# Fitting a minibinder to an Enterococcus DUF1617 family protein

A tyrosine on a loop, with a second tyrosine on a nearby helix, marks this site on a DUF1617 family protein from Enterococcus. Around the pair lie leucines, glutamines and several glutamates. Every structure and binding effect described here came from computation, not experiment.

Target sequence: MKITLKNYELSAALLFIQEMALKAADSRHRSKFKSSLIEAVKGLQESELELYELYGEKDSEGQLIINEEKTGYEIKAENRHQFYQEMNVLLDEEVVIKSGLYAKNFEKFGQVLANYDGVISGKEADIYDRLMDEFEKQEEKQDVKD

Starting binder, 67 residues: MKSLIEILLDLSVEYAKSGSAEETIEAFKEKLDEHKEDPDYKFGILFFNRFKESGLFDIVERRRKRQ

Structure prediction before any mutation:
Amino acid sequence: MKITLKNYELSAALLFIQEMALKAADSRHRSKFKSSLIEAVKGLQESELELYELYGEKDSEGQLIINEEKTGYEIKAENRHQFYQEMNVLLDEEVVIKSGLYAKNFEKFGQVLANYDGVISGKEADIYDRLMDEFEKQEEKQDVKD
Amino acid sequence: MKSLIEILLDLSVEYAKSGSAEETIEAFKEKLDEHKEDPDYKFGILFFNRFKESGLFDIVERRRKRQ
Repeated sequence: MKITLKNYELSAALLFIQEMALKAADSRHRSKFKSSLIEAVKGLQESELELYELYGEKDSEGQLIINEEKTGYEIKAENRHQFYQEMNVLLDEEVVIKSGLYAKNFEKFGQVLANYDGVISGKEADIYDRLMDEFEKQEEKQDVKD
Repeated sequence: MKSLIEILLDLSVEYAKSGSAEETIEAFKEKLDEHKEDPDYKFGILFFNRFKESGLFDIVERRRKRQ
């Protein structure tokens, strides 16, 4: 089972599923999906770090310089336009969240999402809808196998 | 034992419940300072930036101001 998101959707997806209050059995299905989602976040972070290494300020030891707010790394002034242009391209790229051996857990988590009765905000609704669309695509493929 | 990413995720959930953006930002900075020696520290810095830019901080902040 494969769930496709954009890189800029990963943080919202991770926060949303973590905030869901779930029965213990349903939470185990979330945990398997969450593990794969965290791996995708780490992949994004590796790609982000590559952009920072290319365009960022470095100290005398060649290490990236953390900004004062600790919200990222300092970007050389002459590189800021190119950095954000390439970062925006990266964030708009798709990433595939693969179930591997946990296909049943992903399937069950799709059912957990479909039956979720918690109250959600407008921004939470955006990421909920994206996740539901992706899980529903996988259900359609399984139903069509006949 | 929780990884740094999981610790920062837990702080993000706490922010959503508490509704204090300023307190949560300071808690992130403090937690990151506690983990300067962690191999994942560079990723922790990036997690905070990605979470800040996700828009979920902005949603919680707007809810508080509208109340």

The binder met the target's loop, including Tyr73, mainly through its third helix, while its first and fourth helices lay against the target's helical surface around Leu15.

## 1. Binder positions 46 and 63

With isoleucine in place of Leu46 and lysine in place of Arg63, the binder was predicted to far outperform the starting design. Ile46, on helix 3, kept leucine's contacts with target Gln45, Leu49, Tyr52 and Tyr73 and added Glu48. On helix 4, Arg63 had lacked a steady partner, whereas Lys63 formed salt bridges with target Glu19 and Glu124. Either swap may have helped, and both were carried forward.

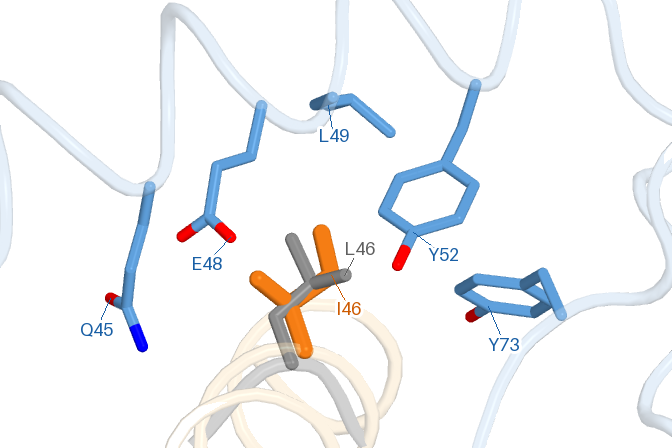
Isoleucine in place of Leu46 beside target Gln45, Glu48, Leu49, Tyr52 and Tyr73, with the old side chain gray, the new one orange and target residues blue. These views use one predicted model apiece and draw its polar contacts as dashes; some don't hold up in repeat predictions, and the text doesn't count them.

## 2. Binder positions 29 and 59

Given asparagine in place of Lys29 and tyrosine in place of Ile59, predicted binding fell sharply below the best design so far. Lys29, on helix 2, had hydrogen-bonded to the backbone of target Glu69; the shorter asparagine only rested against Lys70. Tyr59 lost isoleucine's contact with target Lys123. Either loss could have mattered.

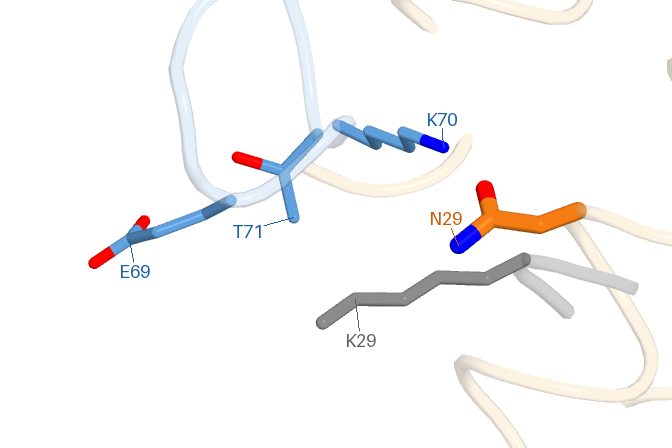
Asparagine in place of Lys29, near target Glu69, Lys70 and Thr71.

## 3. Binder position 45

Phenylalanine in place of Ile45 was expected to weaken binding greatly. Isoleucine had nestled against target Ile66, Gly72 and Tyr73. The ring kept Ile66 but traded the other two for Lys70, and binder Asn49 lost its hydrogen bond to target Tyr52. The ring was probably too bulky for this spot.

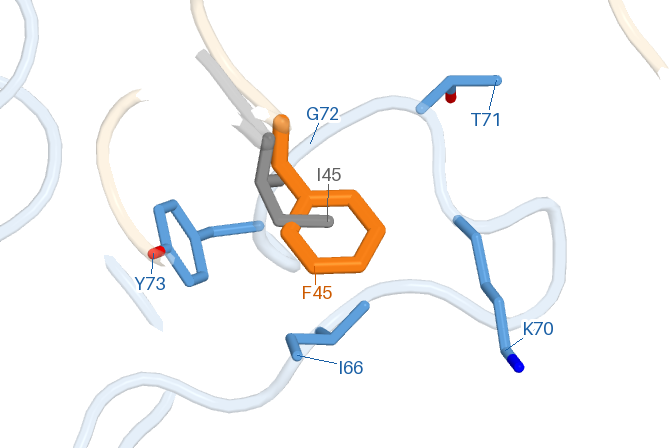
Phenylalanine in place of Ile45, with target Ile66, Lys70, Gly72 and Tyr73.

## 4. Binder positions 43 and 49

The variant with methionine in place of Phe43 and leucine in place of Asn49 bound far worse in the model. Methionine retained target Gln45 and Glu46 but lost Leu49. The new leucine touched target Tyr52 but could not hydrogen-bond to it as asparagine had. The two effects could not be separated.

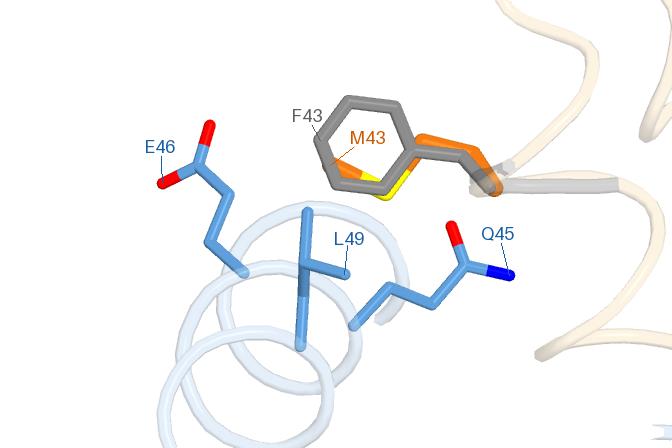
Methionine in place of Phe43, beside target Gln45, Glu46 and Leu49.

## 5. Binder positions 42 and 45

Carrying arginine in place of Lys42 and tyrosine in place of Ile45, the binder was predicted to fall far short of the best design so far. Both original residues had touched target Tyr73, but this variant could not be placed reliably, so its contacts were unknown. A second aromatic ring at 45 made crowding a plausible cause.

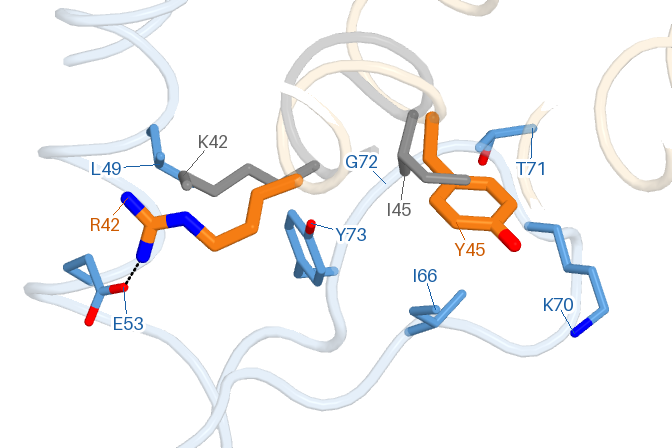
Tyrosine in place of Ile45 and arginine in place of Lys42, with target Leu49, Ile66 and Tyr73.

## 6. Binder positions 54 and 56

With tyrosine in place of Ser54 and asparagine in place of Leu56, computed binding dropped steeply. Leu56, on helix 4, had covered target Ser11, Ala12 and Leu15; polar asparagine found no lasting partner. Tyr54 reached Leu15, where serine had only grazed the target, and the binder shifted. Losing leucine's nonpolar cover may have contributed.

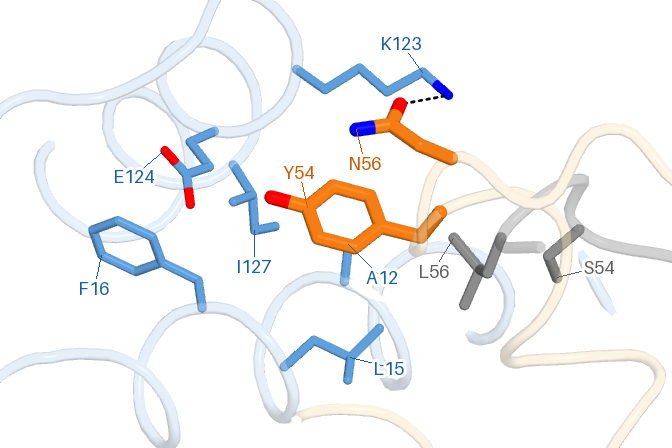
Tyrosine in place of Ser54 and asparagine in place of Leu56, near target Ala12, Leu15 and Lys123, with the old binder overlaid on the new pose.

## 7. Binder positions 45 and 56

Valine in place of Ile45, together with arginine in place of Leu56, was expected to weaken binding severely. Valine kept isoleucine's partners and added a backbone hydrogen bond with target Gly72. Arg56 formed salt bridges with target Glu19 and Glu124 but left Ser11 and Ala12. New charge pairs apparently could not make up for the lost packing.

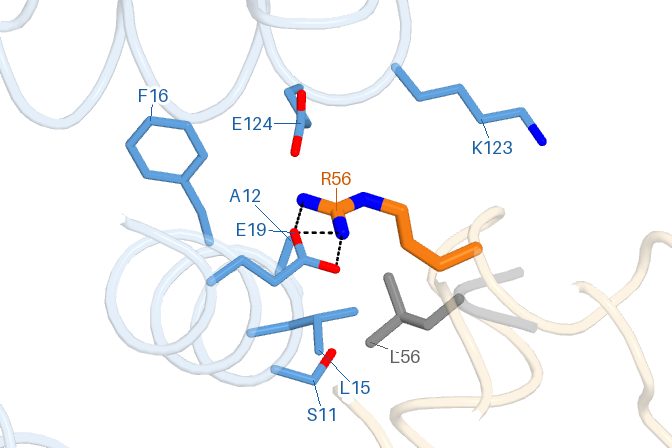
Arginine in place of Leu56, among target Ser11, Ala12, Leu15, Glu19 and Glu124.

## 8. Binder position 5

The variant with threonine in place of Ile5 was predicted to bind better. On helix 1, isoleucine had simply leaned on target Gln45, whereas threonine hydrogen-bonded to it, and binder Phe43 gave up its backbone bond to that glutamine. A hydroxyl likely suited the polar amide better than a hydrocarbon did. This swap joined the best design so far.

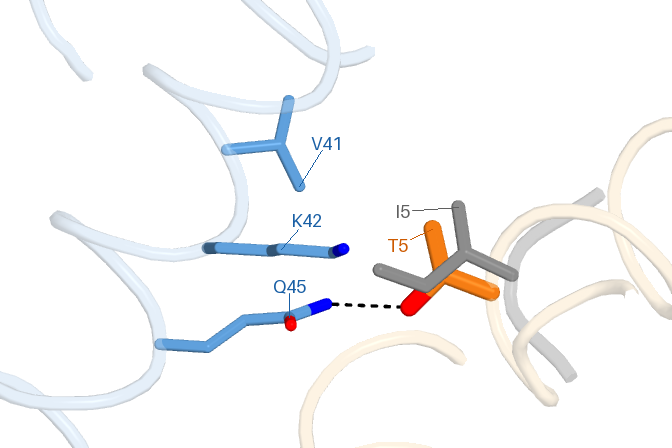
Threonine in place of Ile5, beside target Val41, Lys42 and Gln45.

## 9. Binder positions 6 and 29

Bearing methionine in place of Glu6 and asparagine in place of Lys29, the binder badly underperformed the best design so far in the prediction. Glu6 had touched target Ile38, and Lys29 had held the loop at Glu69 and Lys70. No dependable pose emerged to explain the result. Asn29 had now accompanied two large drops, though never alone.

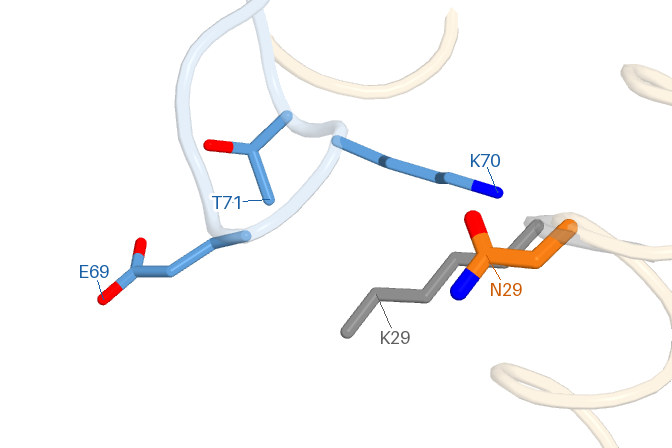
Asparagine in place of Lys29, with target Glu69, Lys70 and Thr71.

## 10. Binder positions 45 and 57

With valine in place of Ile45 and leucine in place of Phe57, predicted binding went down. Valine retained target Gly72 and Tyr73 and picked up Ile66, which binder Tyr41 let go. Neither residue at 57 held a steady target contact, so the contacts did not readily explain the decline.

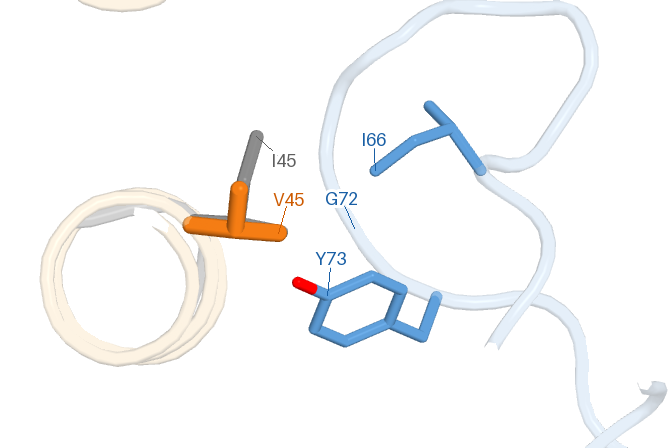
Valine in place of Ile45, against target Ile66, Gly72 and Tyr73.

## 11. Binder position 50

Leucine in place of Arg50 was expected to weaken binding markedly. Arginine, on helix 3, had paired with target Glu48 and lain against Leu91. Leucine instead met target Ser11 and Val41, the binder shifted, and its Thr5 and Lys29 lost their hydrogen bonds. The long, charged side chain seemed to hold the binder in position.

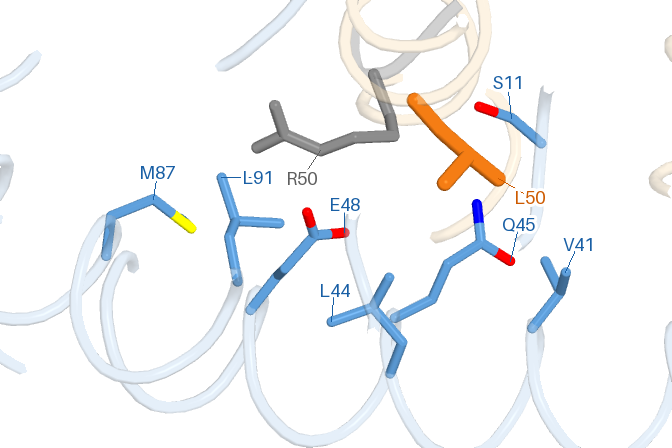
Leucine in place of Arg50, among target Ser11, Val41, Glu48 and Leu91.

## 12. Binder position 13

The variant with threonine in place of Val13 was predicted to bind about as well. These similarly shaped residues both touched target Gln18 and Glu19 from helix 1, and those polar neighbours presumably tolerated the hydroxyl. Valine was kept.

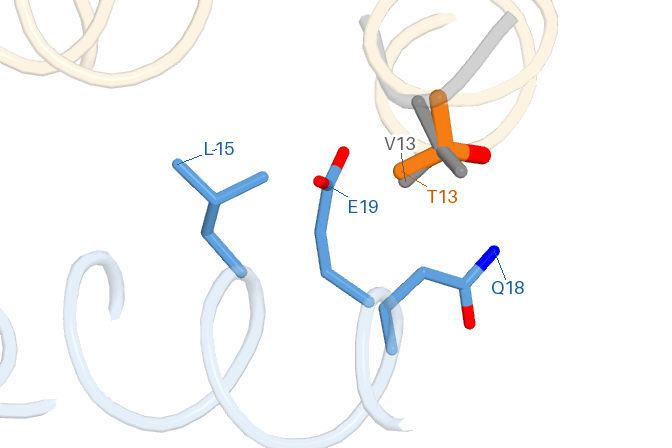
Threonine in place of Val13, near target Leu15, Gln18 and Glu19.

## 13. Binder positions 41 and 45

With leucine in place of Tyr41 and valine in place of Ile45, the binder roughly matched the best design so far in modelled binding. Leu41 lost target Ile66 and only brushed Tyr73, but Val45 took up Ile66 while keeping Gly72 and Tyr73. Valine could apparently serve here, although neither swap was retained.

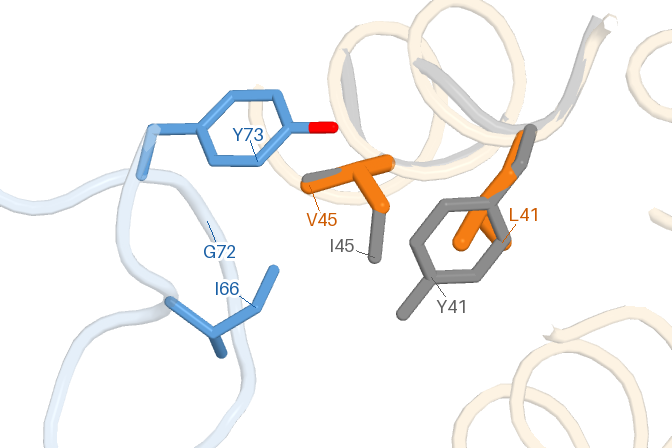
Valine in place of Ile45 and leucine in place of Tyr41, with target Ile66, Gly72 and Tyr73.

## 14. Binder positions 50 and 55

Given glutamine in place of Arg50 and lysine in place of Gly55, computed binding plunged. Neutral glutamine scarcely reached target Glu48, and the salt bridge disappeared. In a binder loop, Lys55 put positive charge near target Lys123, which glycine had hardly touched. Lost attraction and added repulsion may both have counted.

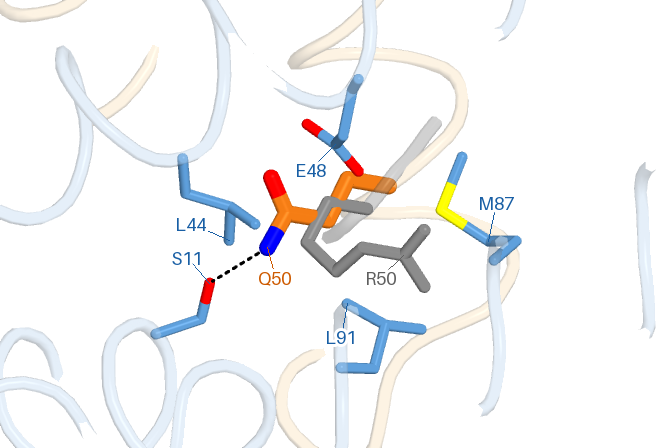
Glutamine in place of Arg50, near target Ser11, Leu44, Glu48 and Leu91.

## 15. Binder positions 45 and 50

Leucine in place of Ile45, with phenylalanine in place of Arg50, was expected to weaken binding greatly. Leu45 kept target Gly72 and Tyr73 and added Ile66 and Lys70. Phe50 settled against target Leu10, Ser11, Val41 and Leu44, abandoning Glu48 and Leu91. As in variant 11, fresh nonpolar contacts seemed a poor substitute for the salt bridge.

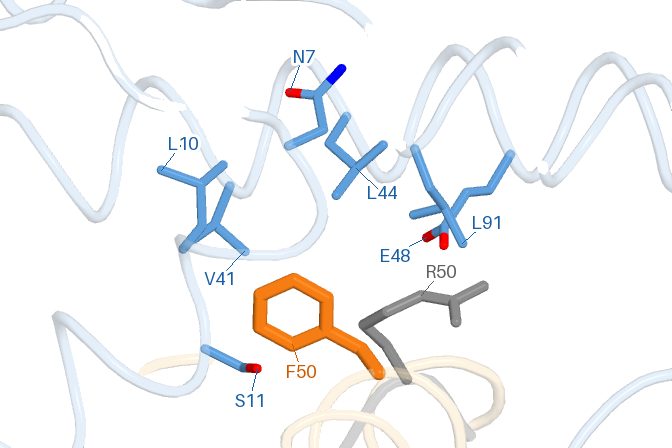
Phenylalanine in place of Arg50, among target Leu10, Ser11, Val41, Leu44 and Glu48.

## 16. Binder position 60

The variant with leucine in place of Val60 bound much worse in the model. Valine, on helix 4, had made no lasting target contact. Leucine pressed against target Glu19, a partner of binder Lys63, while the distant hydrogen bonds from binder Thr5 and Lys29 vanished. Extra nonpolar bulk beside a charged group may have unsettled the fit.

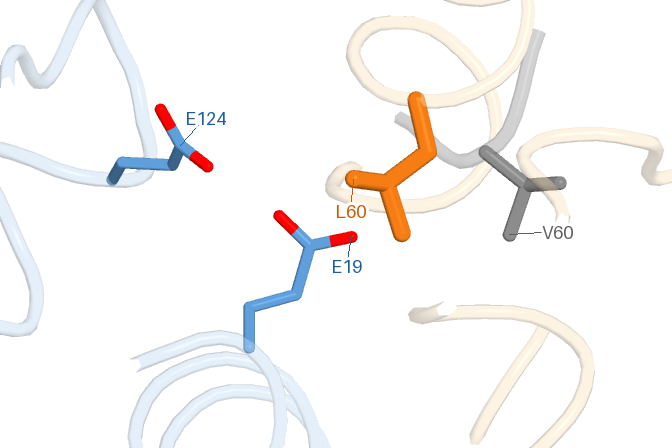
Leucine in place of Val60, beside target Glu19 and Glu124.

## What this target wants from a binder

The best design overall was variant 8, carrying Thr5, Ile46 and Lys63. It was predicted to bind far better than the start, with a confidently modelled interface.

Final binder: MKSLTEILLDLSVEYAKSGSAEETIEAFKEKLDEHKEDPDYKFGIIFFNRFKESGLFDIVERKRKRQ

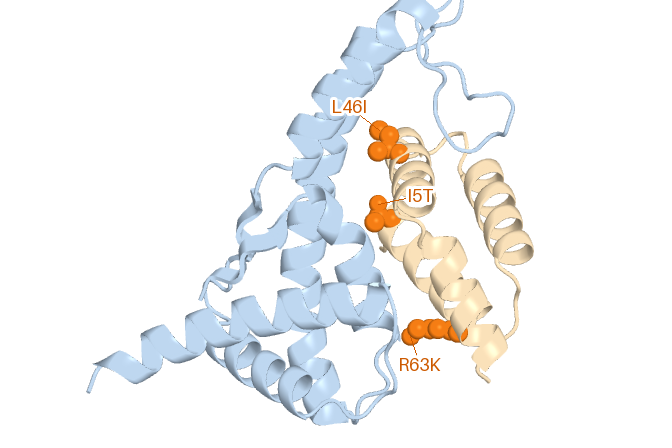
The final complex, with the target pale blue, the binder pale orange and side chains differing from the start as orange spheres.

The predictions favored an interface centred on binder helix 3: isoleucine, or perhaps valine, at 45 against target Gly72 and Tyr73, isoleucine at 46 against both target tyrosines, and arginine at 50 for target Glu48. On helix 1, they favored a small hydrogen-bonding side chain at 5 for target Gln45, and accepted valine or threonine at 13.

Evidence from paired swaps was less certain. Besides Ile46, it supported the binder's Lys63 between target glutamates, nonpolar Leu56 over target Ala12 and Leu15, Phe43 against target Leu49, and hydrogen bonds from Lys29 to the target loop and from Asn49 to target Tyr52.

The predictions argued against aromatic rings at binder position 45, neutral residues at 50 and extra bulk at 60, and more tentatively against polar or charged residues at 56 and positive charge at 55. Added contacts tended not to help when they displaced the ones already holding the binder in place.